# A minibinder against a DUF1330 domain-containing protein

The target, a DUF1330 domain-containing protein: MPKGYWVSVYPTIEDPERLEAYNKLAGPAVAAGGGRLLAGIGGRVEAHEAGIADRVVLIEFDSFDQAVATRASAAYQQALAELPDGFERDFRIVEGRD

The starting design, a helical minibinder of 71 residues: SESRRERLRREAREDPRYRAAYEEMRAKGGNVAALRELMREAGFSDREWDDFDFEHWEVFFEVKDEYLASQ

Predicted complex (target, then binder):
Amino acid sequence: MPKGYWVSVYPTIEDPERLEAYNKLAGPAVAAGGGRLLAGIGGRVEAHEAGIADRVVLIEFDSFDQAVATRASAAYQQALAELPDGFERDFRIVEGRD
Amino acid sequence: SESRRERLRREAREDPRYRAAYEEMRAKGGNVAALRELMREAGFSDREWDDFDFEHWEVFFEVKDEYLASQ
Repeated sequence: MPKGYWVSVYPTIEDPERLEAYNKLAGPAVAAGGGRLLAGIGGRVEAHEAGIADRVVLIEFDSFDQAVATRASAAYQQALAELPDGFERDFRIVEGRD
Repeated sequence: SESRRERLRREAREDPRYRAAYEEMRAKGGNVAALRELMREAGFSDREWDDFDFEHWEVFFEVKDEYLASQ
């Protein structure tokens, strides 16, 4: 079964403290959904062409459907409510190869 | 990291507060959205909650599944 991936690209993190409440709730919500952190906070990003180099978070799930279900979960939606008003990121759920 | 993860697994299996949390999750329908309150009731301090990183959570839920499957 092909894996599912969250790919989150943060173009600029202007106020890192405003993400703390989100991160505290998102961690357990993602882990409860079976998510595995492959890349993220503390890792380097080298951007090319149209890319913006602040942070890219990559999380792996057992399937695309599980990745979708985890984002829809009550626990993750509670975490999303902690994001600042007007916060923007490029968030995609992507099916891997099999 | 393999050594840290194995230590976290042993801690989760041996610390009765984890088992208490897992039993409460089972008894109350497994509502992860209320997890902070459930962890506090199981005896984890706010500092311990704040110190949990993503690997702690990965292990927490890994051991939860192991524990509940063995029941």

The site lay mainly along a target helix carrying Lys24, Gly27, Pro28, Val30, Ala31 and Ala32. Beside it, Gly35 led into a strand bearing Arg36 and Leu37, while another helix supplied Ala74, Ala75 and Gln78. The binder faced this surface with its third, fourth and fifth helices.

All structures and binding effects described here were computed, and none was measured in an experiment. Every substitution was made in the binder, and each variant was compared with its parent, the best design up to that point.

## The fifth helix and its neighbours

Predicted affinity after Phe54Trp/Trp57Ile/Glu58Arg stood far below that of the parent, here the starting design. On the parent's fifth helix, Phe54 lay against target Gly27, Val30, Ala31 and Gly35 through Leu37, Trp57 covered target Gly27 and Pro28, and Glu58 hydrogen-bonded to the backbone of target Leu37. The variant could not be placed reliably on the target, so its contacts were unknown.

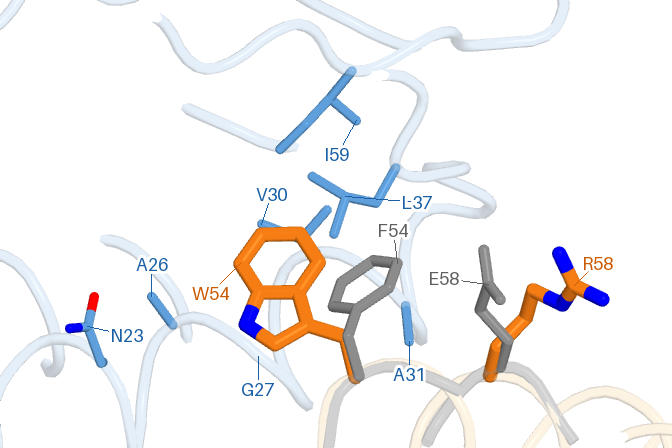
Phe54Trp and Glu58Arg overlaid on the parent's pose near target Gly27, Val30 and Leu37, with old side chains gray, new ones orange and target residues blue. Here and below, any dashes link polar atoms that lie close in one sampled model; only those that persist from model to model count as bonds in the text.

The thing to know about Trp49Tyr/Phe54Leu/Trp57Val was that it greatly weakened the modelled interaction. Binder Trp49, on the fourth helix, had only grazed target Lys24, Leu25 and Pro28, while the other two rings had rested against the target helix. No dependable pose emerged. Smaller side chains may have struggled to cover a surface rich in glycine and alanine.

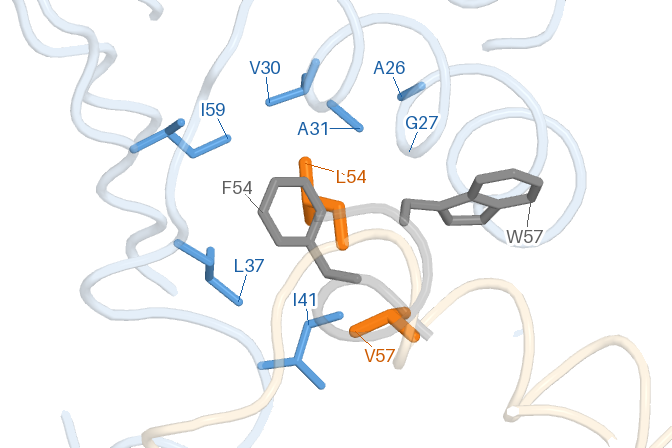
Phe54Leu and Trp57Val beside target Gly27, Val30, Ala31 and Leu37.

According to the prediction, Asp51Tyr/Phe52Asp/Phe61Gln made the binder much worse at holding the target. Binder Asp51 and Phe52 had scarcely reached target Lys24, whereas Phe61 had covered target Pro28, Ala31 and Ala32. Polar glutamine was plausibly a poor match for that nonpolar patch, though the new arrangement was uncertain.

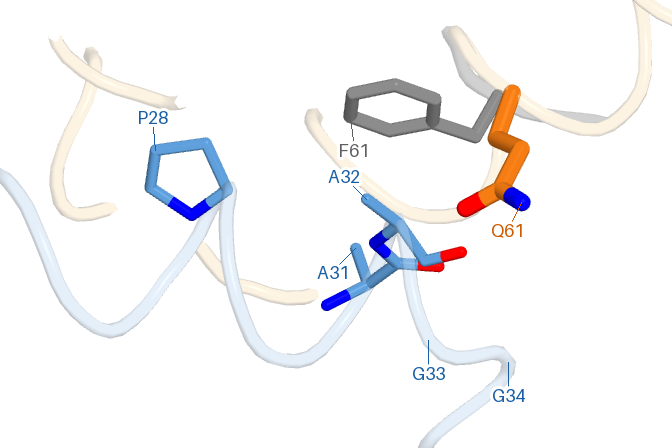
Phe61Gln overlaid on the parent's pose near target Pro28, Ala31 and Ala32.

The Phe54Thr/Trp57Ile variant looked like a far worse binder than the parent in the model. Both rings over target Gly27 gave way to smaller, branched side chains, and no convincing complex resulted. Glycine leaves the backbone exposed, a surface that flat rings may have covered better.

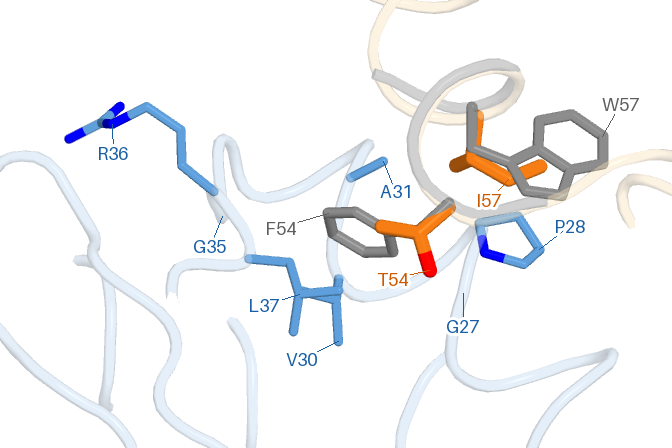
Phe54Thr and Trp57Ile overlaid on the parent's pose near target Gly27, Pro28 and Val30.

## Around target Gln78, Lys24 and Pro28

The takeaway for Ala33Met/Phe52Met was that predicted binding held about steady. On the binder's third helix, Ala33 had made a backbone hydrogen bond to target Gln78, and Met33 instead lay against target Ala74, Ala75 and Gln78. Binder Trp49 and the loop residue Met52 gained backbone hydrogen bonds to target Lys24. However, binder Val32 lost target Ala32 and Ala75, and Phe54 lost target Arg36. Gains and losses may have cancelled, and the parent was kept.

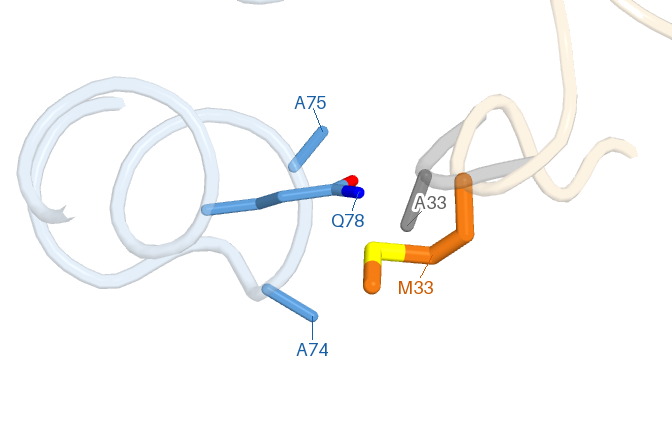
Ala33Met beside target Ala74, Ala75 and Gln78.

Computed affinity after Glu58Asp/Phe61Ile fell far below the parent's. Aspartate is one carbon shorter than the glutamate that had reached the backbone of target Leu37, and isoleucine lacks the flat face that had covered target Pro28, Ala31 and Ala32. Either difference could have mattered, but there was no trustworthy pose to inspect.

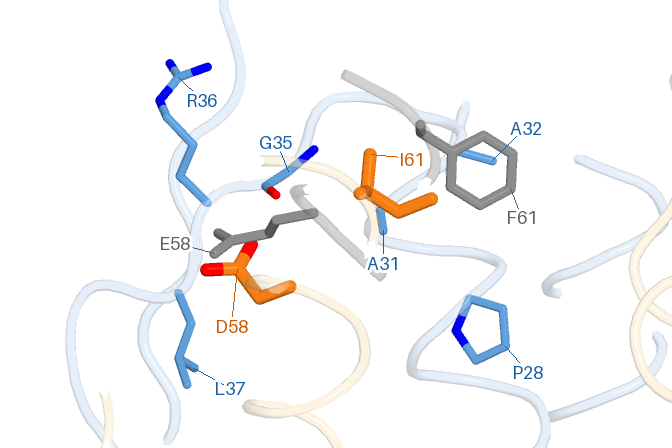
Glu58Asp and Phe61Ile beside target Pro28, Ala31, Ala32 and Leu37.

The main point about Trp49Ile/Asp50Trp/Phe54Leu was that it sharply weakened the predicted interaction. Binder Asp50, on the fourth helix, had made a backbone hydrogen bond to target Lys24. The variant put a bulky ring there while removing those at positions 49 and 54, and its placement on the target was unresolved.

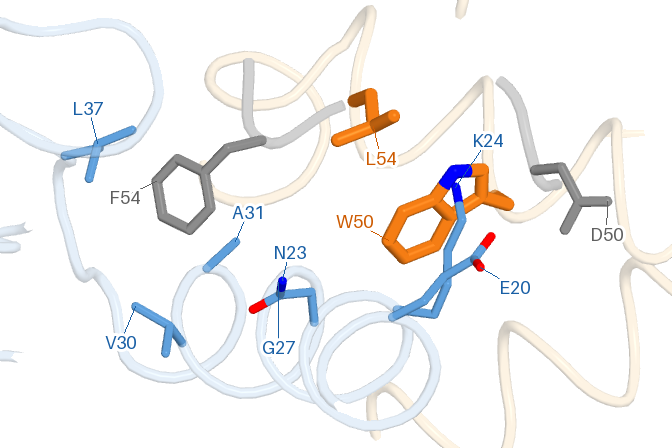
Phe54Leu and Asp50Trp overlaid on the parent's pose near target Lys24, Gly27 and Val30.

By the model's account, Glu58Asp/Phe61Tyr left the binder much less able to hold the target. The acid facing target Leu37 was again shortened, while the ring over target Ala31 and Ala32 gained a hydroxyl. Burying a hydroxyl without a partner is costly, although without a reliable pose this remained conjecture.

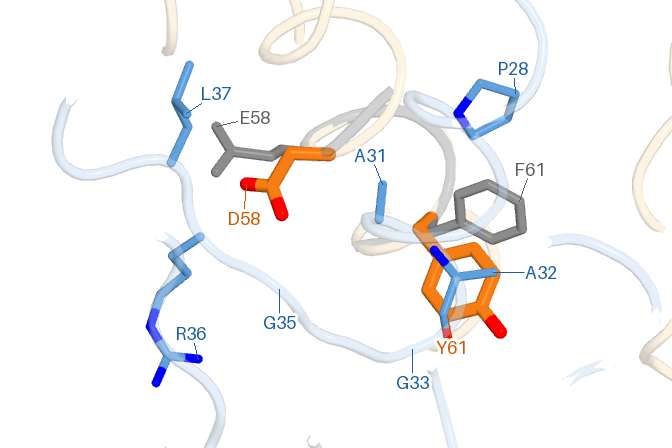
Phe61Tyr and Glu58Asp overlaid on the parent's pose near target Ala31, Ala32 and Leu37.

The Asn31Asp/Ala33Asn/Lys64Thr variant looked like a worse binder than the parent in the prediction. Binder positions 31, in a loop, and 64, on the fifth helix, had no lasting target contact before or after. Asn33 hydrogen-bonded to target Gln78, as the alanine's backbone had done, and binder Val32 shifted from target Ala32 to Pro28. These modest changes did not clearly explain the loss.

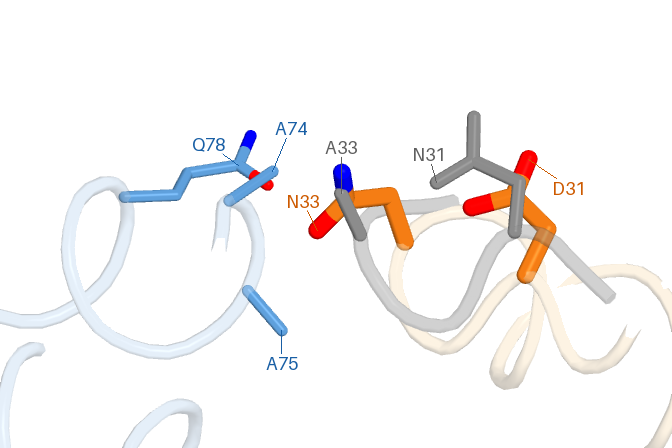
Ala33Asn and Asn31Asp with target Ala74, Ala75 and Gln78.

## The aromatic face over the target helix

For Trp57Phe/Phe61Tyr, the upshot was that predicted binding deteriorated greatly. Binder Phe57 still covered target Gly27 and Pro28, while Tyr61 kept target Ala31 and Ala32 but lost Pro28. Binder Trp49 gained a backbone hydrogen bond to target Lys24. Staying aromatic was therefore not enough, which suggested that ring size or polarity mattered too.

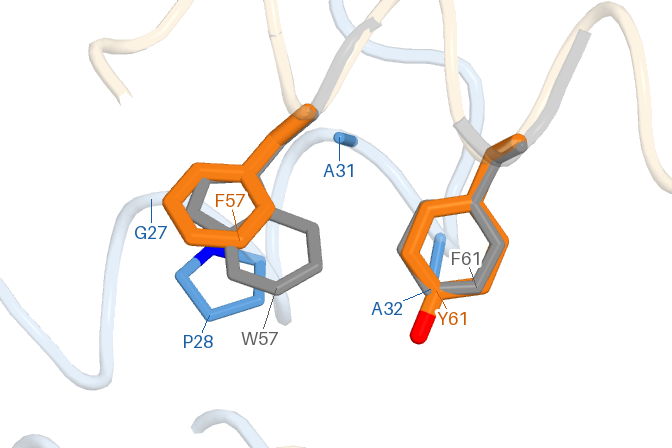
Phe61Tyr and Trp57Phe beside target Gly27, Pro28, Ala31 and Ala32.

Expected affinity after Ala33Ser/Leu35Ala/Phe54Tyr stood far below that of the parent. Binder Leu35, on the third helix, had touched target Pro28, and alanine offered less reach. Serine added a hydroxyl near target Gln78, and tyrosine added one to the ring that had rested against target Val30 and Leu37. No credible pose showed how these were accommodated.

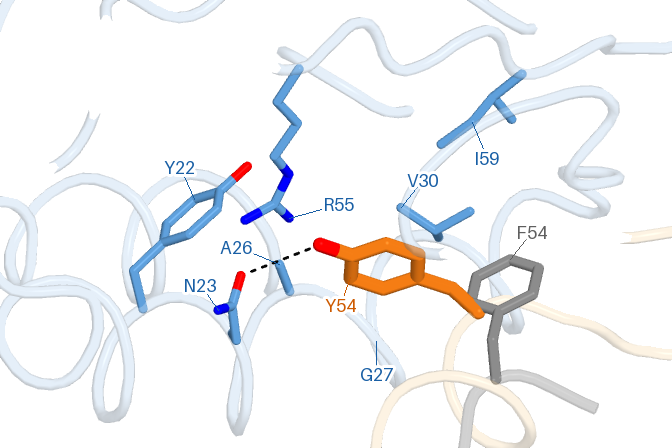
Phe54Tyr beside target Tyr22, Ala26, Gly27 and Val30.

What mattered about Asp50Glu/Trp57Leu/Phe61Tyr was that it severely weakened the computed interaction. It lengthened the residue whose backbone had bonded to target Lys24 and altered both rings around target Pro28. The binding geometry was uncertain, but poorer cover of that proline, a common partner for aromatic rings, was one possible cause.

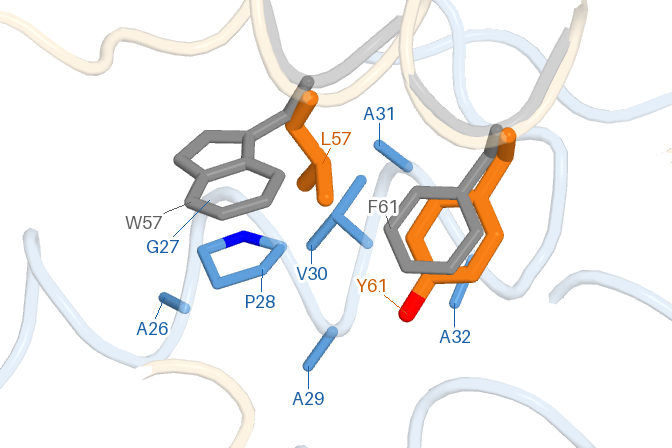
Phe61Tyr and Trp57Leu overlaid on the parent's pose near target Gly27, Pro28 and Ala31.

According to the prediction, Phe54Leu/Glu58Asn made the binder far worse at holding the target. Leu54 retained target Gly27, Val30, Ala31 and Leu37 but lost Gly35 and Arg36. Asn58 bonded to the backbone of target Gly35 instead of Leu37, and binder Asp50 traded its backbone hydrogen bond to target Lys24 for a salt bridge. That bridge apparently could not offset reduced contact with the target strand.

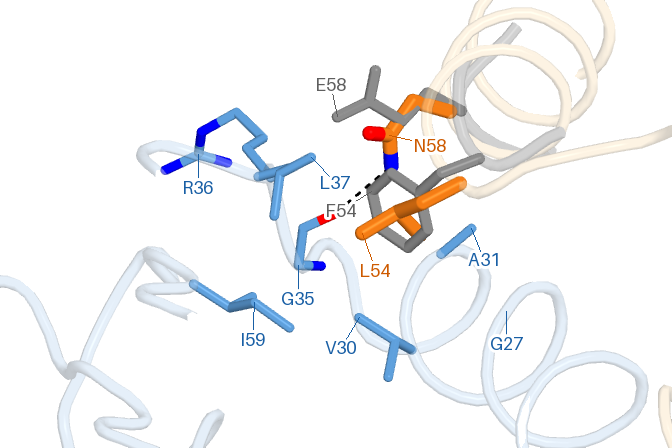
Phe54Leu and Glu58Asn beside target Val30, Gly35, Arg36 and Leu37.

## The rim and centre of the interface

The Ala33Met/Phe52Met/Lys64Phe variant looked like a better binder than the parent in the model, and it replaced the starting design. Met33 again lay against target Ala74, Ala75 and Gln78, and binder Met52 and Trp49 made backbone hydrogen bonds to target Lys24. This time binder Val32 kept its contacts.

Because the two methionines alone had made little difference, the gain in this background could be traced to Lys64Phe. Neither residue at position 64 touched the target steadily, so the effect was presumably indirect, perhaps through firmer packing within the binder.

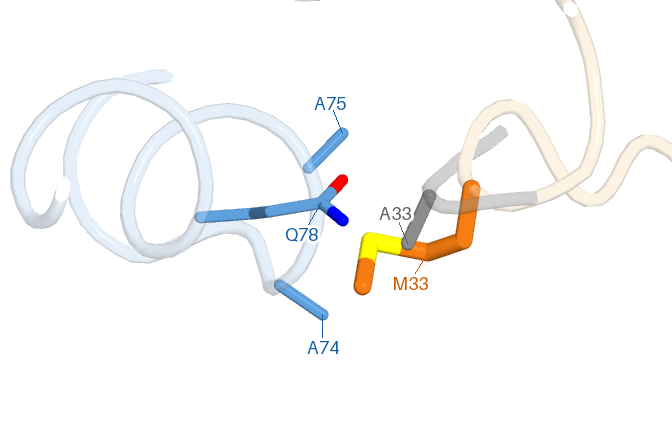
Ala33Met with target Ala74, Ala75 and Gln78.

The takeaway for Met52Arg/Phe54Leu/Glu58Asp was that predicted binding deteriorated steeply from the new parent. Arginine brought a positive charge to the loop beside target Lys24, itself positive, while both side chains that had met target Leu37 shrank. Repulsion and lost reach were both plausible, but the model settled on no clear pose.

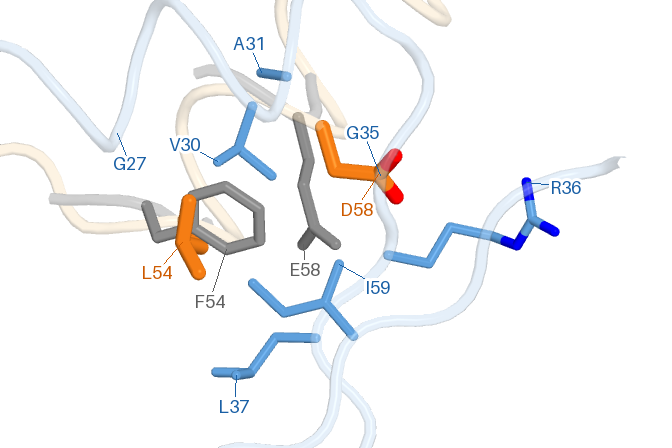
Phe54Leu and Glu58Asp beside target Val30, Ala31, Arg36 and Leu37.

Predicted affinity after Lys28Arg/His56Phe stood above that of the parent, and both substitutions were carried forward. Neither position 28, on the binder's second helix, nor 56, on its fifth, made sustained target contact before or after, and binder Leu35 lost its contact with target Pro28. The contacts did not explain the gain, and neither substitution could be credited alone.

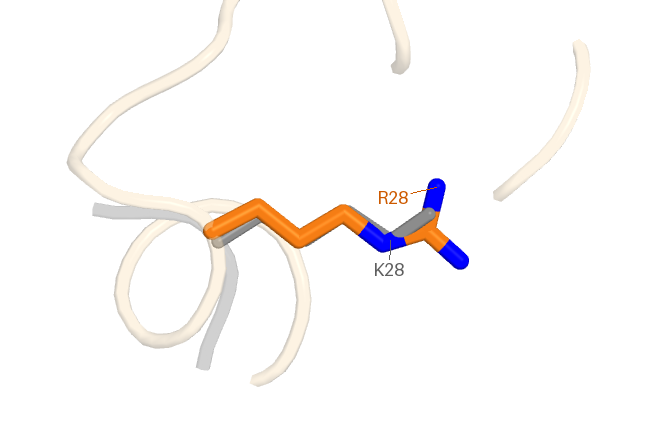
Lys28Arg, with no target residue near enough to be drawn.

The thing to know about Phe54Ile/Glu58Arg was that it greatly weakened the modelled interaction. In this parent, Phe54 rested against target Val30 and Leu37, and Glu58 still bonded to the latter's backbone. An arginine side chain cannot accept a hydrogen bond as glutamate does, and isoleucine offers no ring. Either might have explained why no reliable complex appeared.

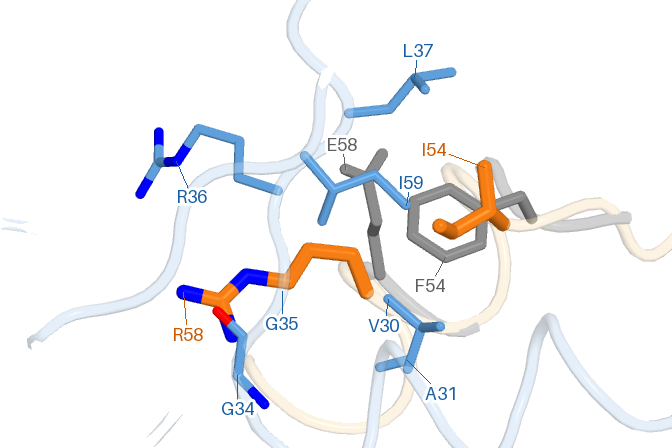
Phe54Ile and Glu58Arg beside target Val30, Gly35, Arg36 and Leu37.

By the prediction, Ala20Arg/Glu41Arg/Asp51Glu made the binder much worse at holding the target. Positions 20 and 41, on the binder's second and third helices, remained without steady target contact, and Glu51 only brushed target Lys24, as aspartate had. Binder Val32 lost target Ala32, which seemed too little to explain so large a drop. The added positive charge may have contributed indirectly.

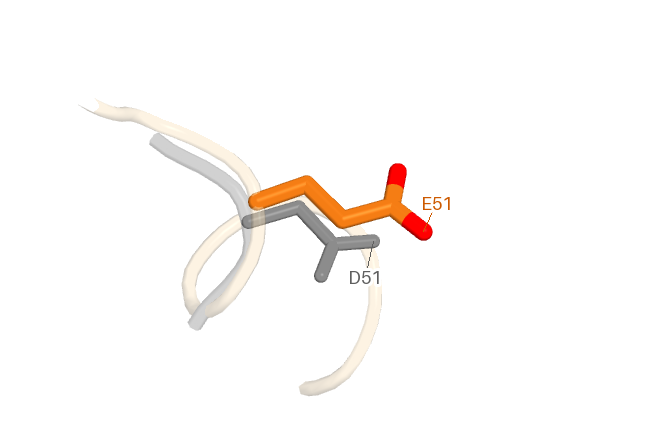
Asp51Glu, with no target residue close enough to be shown.

The Trp49Asp/Asp50Asn/Phe61Glu variant looked like a far worse binder than the parent in the model. Binder Trp49 and Asp50 had made backbone hydrogen bonds to target Lys24, with Trp49 also leaning against it, and Phe61 had covered target Ala31 and Ala32. No dependable pose was found. Exchanging both rings for acids probably sacrificed nonpolar packing, and alanines offered a charge nothing to pair with.

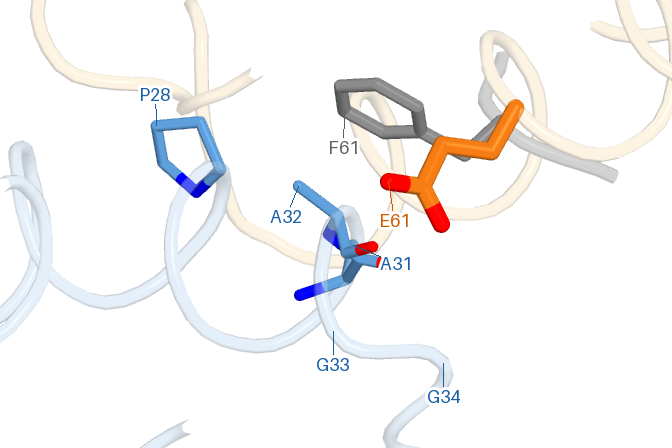
Phe61Glu overlaid on the parent's pose near target Pro28, Ala31 and Ala32.

## The whole interface

The best design overall carried Lys28Arg/Ala33Met/Phe52Met/His56Phe/Lys64Phe. It was predicted to bind better than the starting design, and its interface was modelled with confidence.

Its sequence: SESRRERLRREAREDPRYRAAYEEMRARGGNVMALRELMREAGFSDREWDDMDFEFWEVFFEVFDEYLASQ

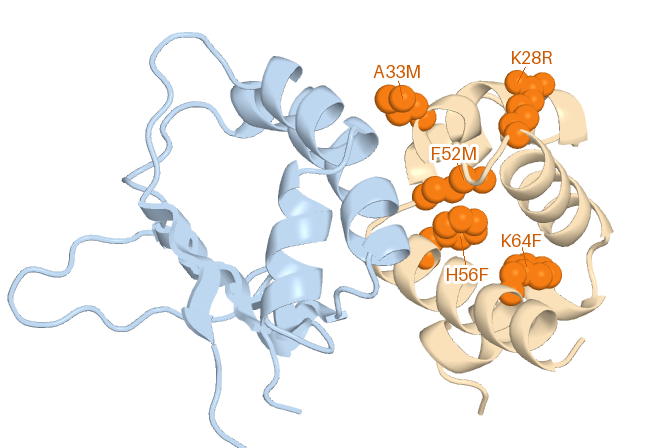
The final complex, with the target pale blue, the binder pale orange and side chains that differ from the start as orange spheres.

The predictions favored broad aromatic side chains over the target's small, nonpolar residues: binder Phe54 on target Val30 and Leu37, Trp57 on target Gly27 and Pro28, and Phe61 on target Ala31 and Ala32. Alongside them they favored binder Glu58, an acid long enough to reach the backbone of target Leu37. Every variant that altered this group fared far worse, although no member was ever changed alone.

At the rim, the favored design placed nonpolar Val32 against target Pro28, Ala32 and Ala75, and the long, flexible Met33 against target Ala74, Ala75 and Gln78. Binder Trp49, Asp50 and Met52 held target Lys24 through backbone hydrogen bonds.

The predictions disfavored combinations that shrank or enlarged the central rings, made them more polar, shortened Glu58 or reversed its charge. They also disfavored the variant with arginines at binder positions 20 and 41, so lack of target contact did not make a position safe to change. What they favored was an intact aromatic face supported by changes outside it: Phe64 in the presence of the two methionines, and Arg28 together with Phe56.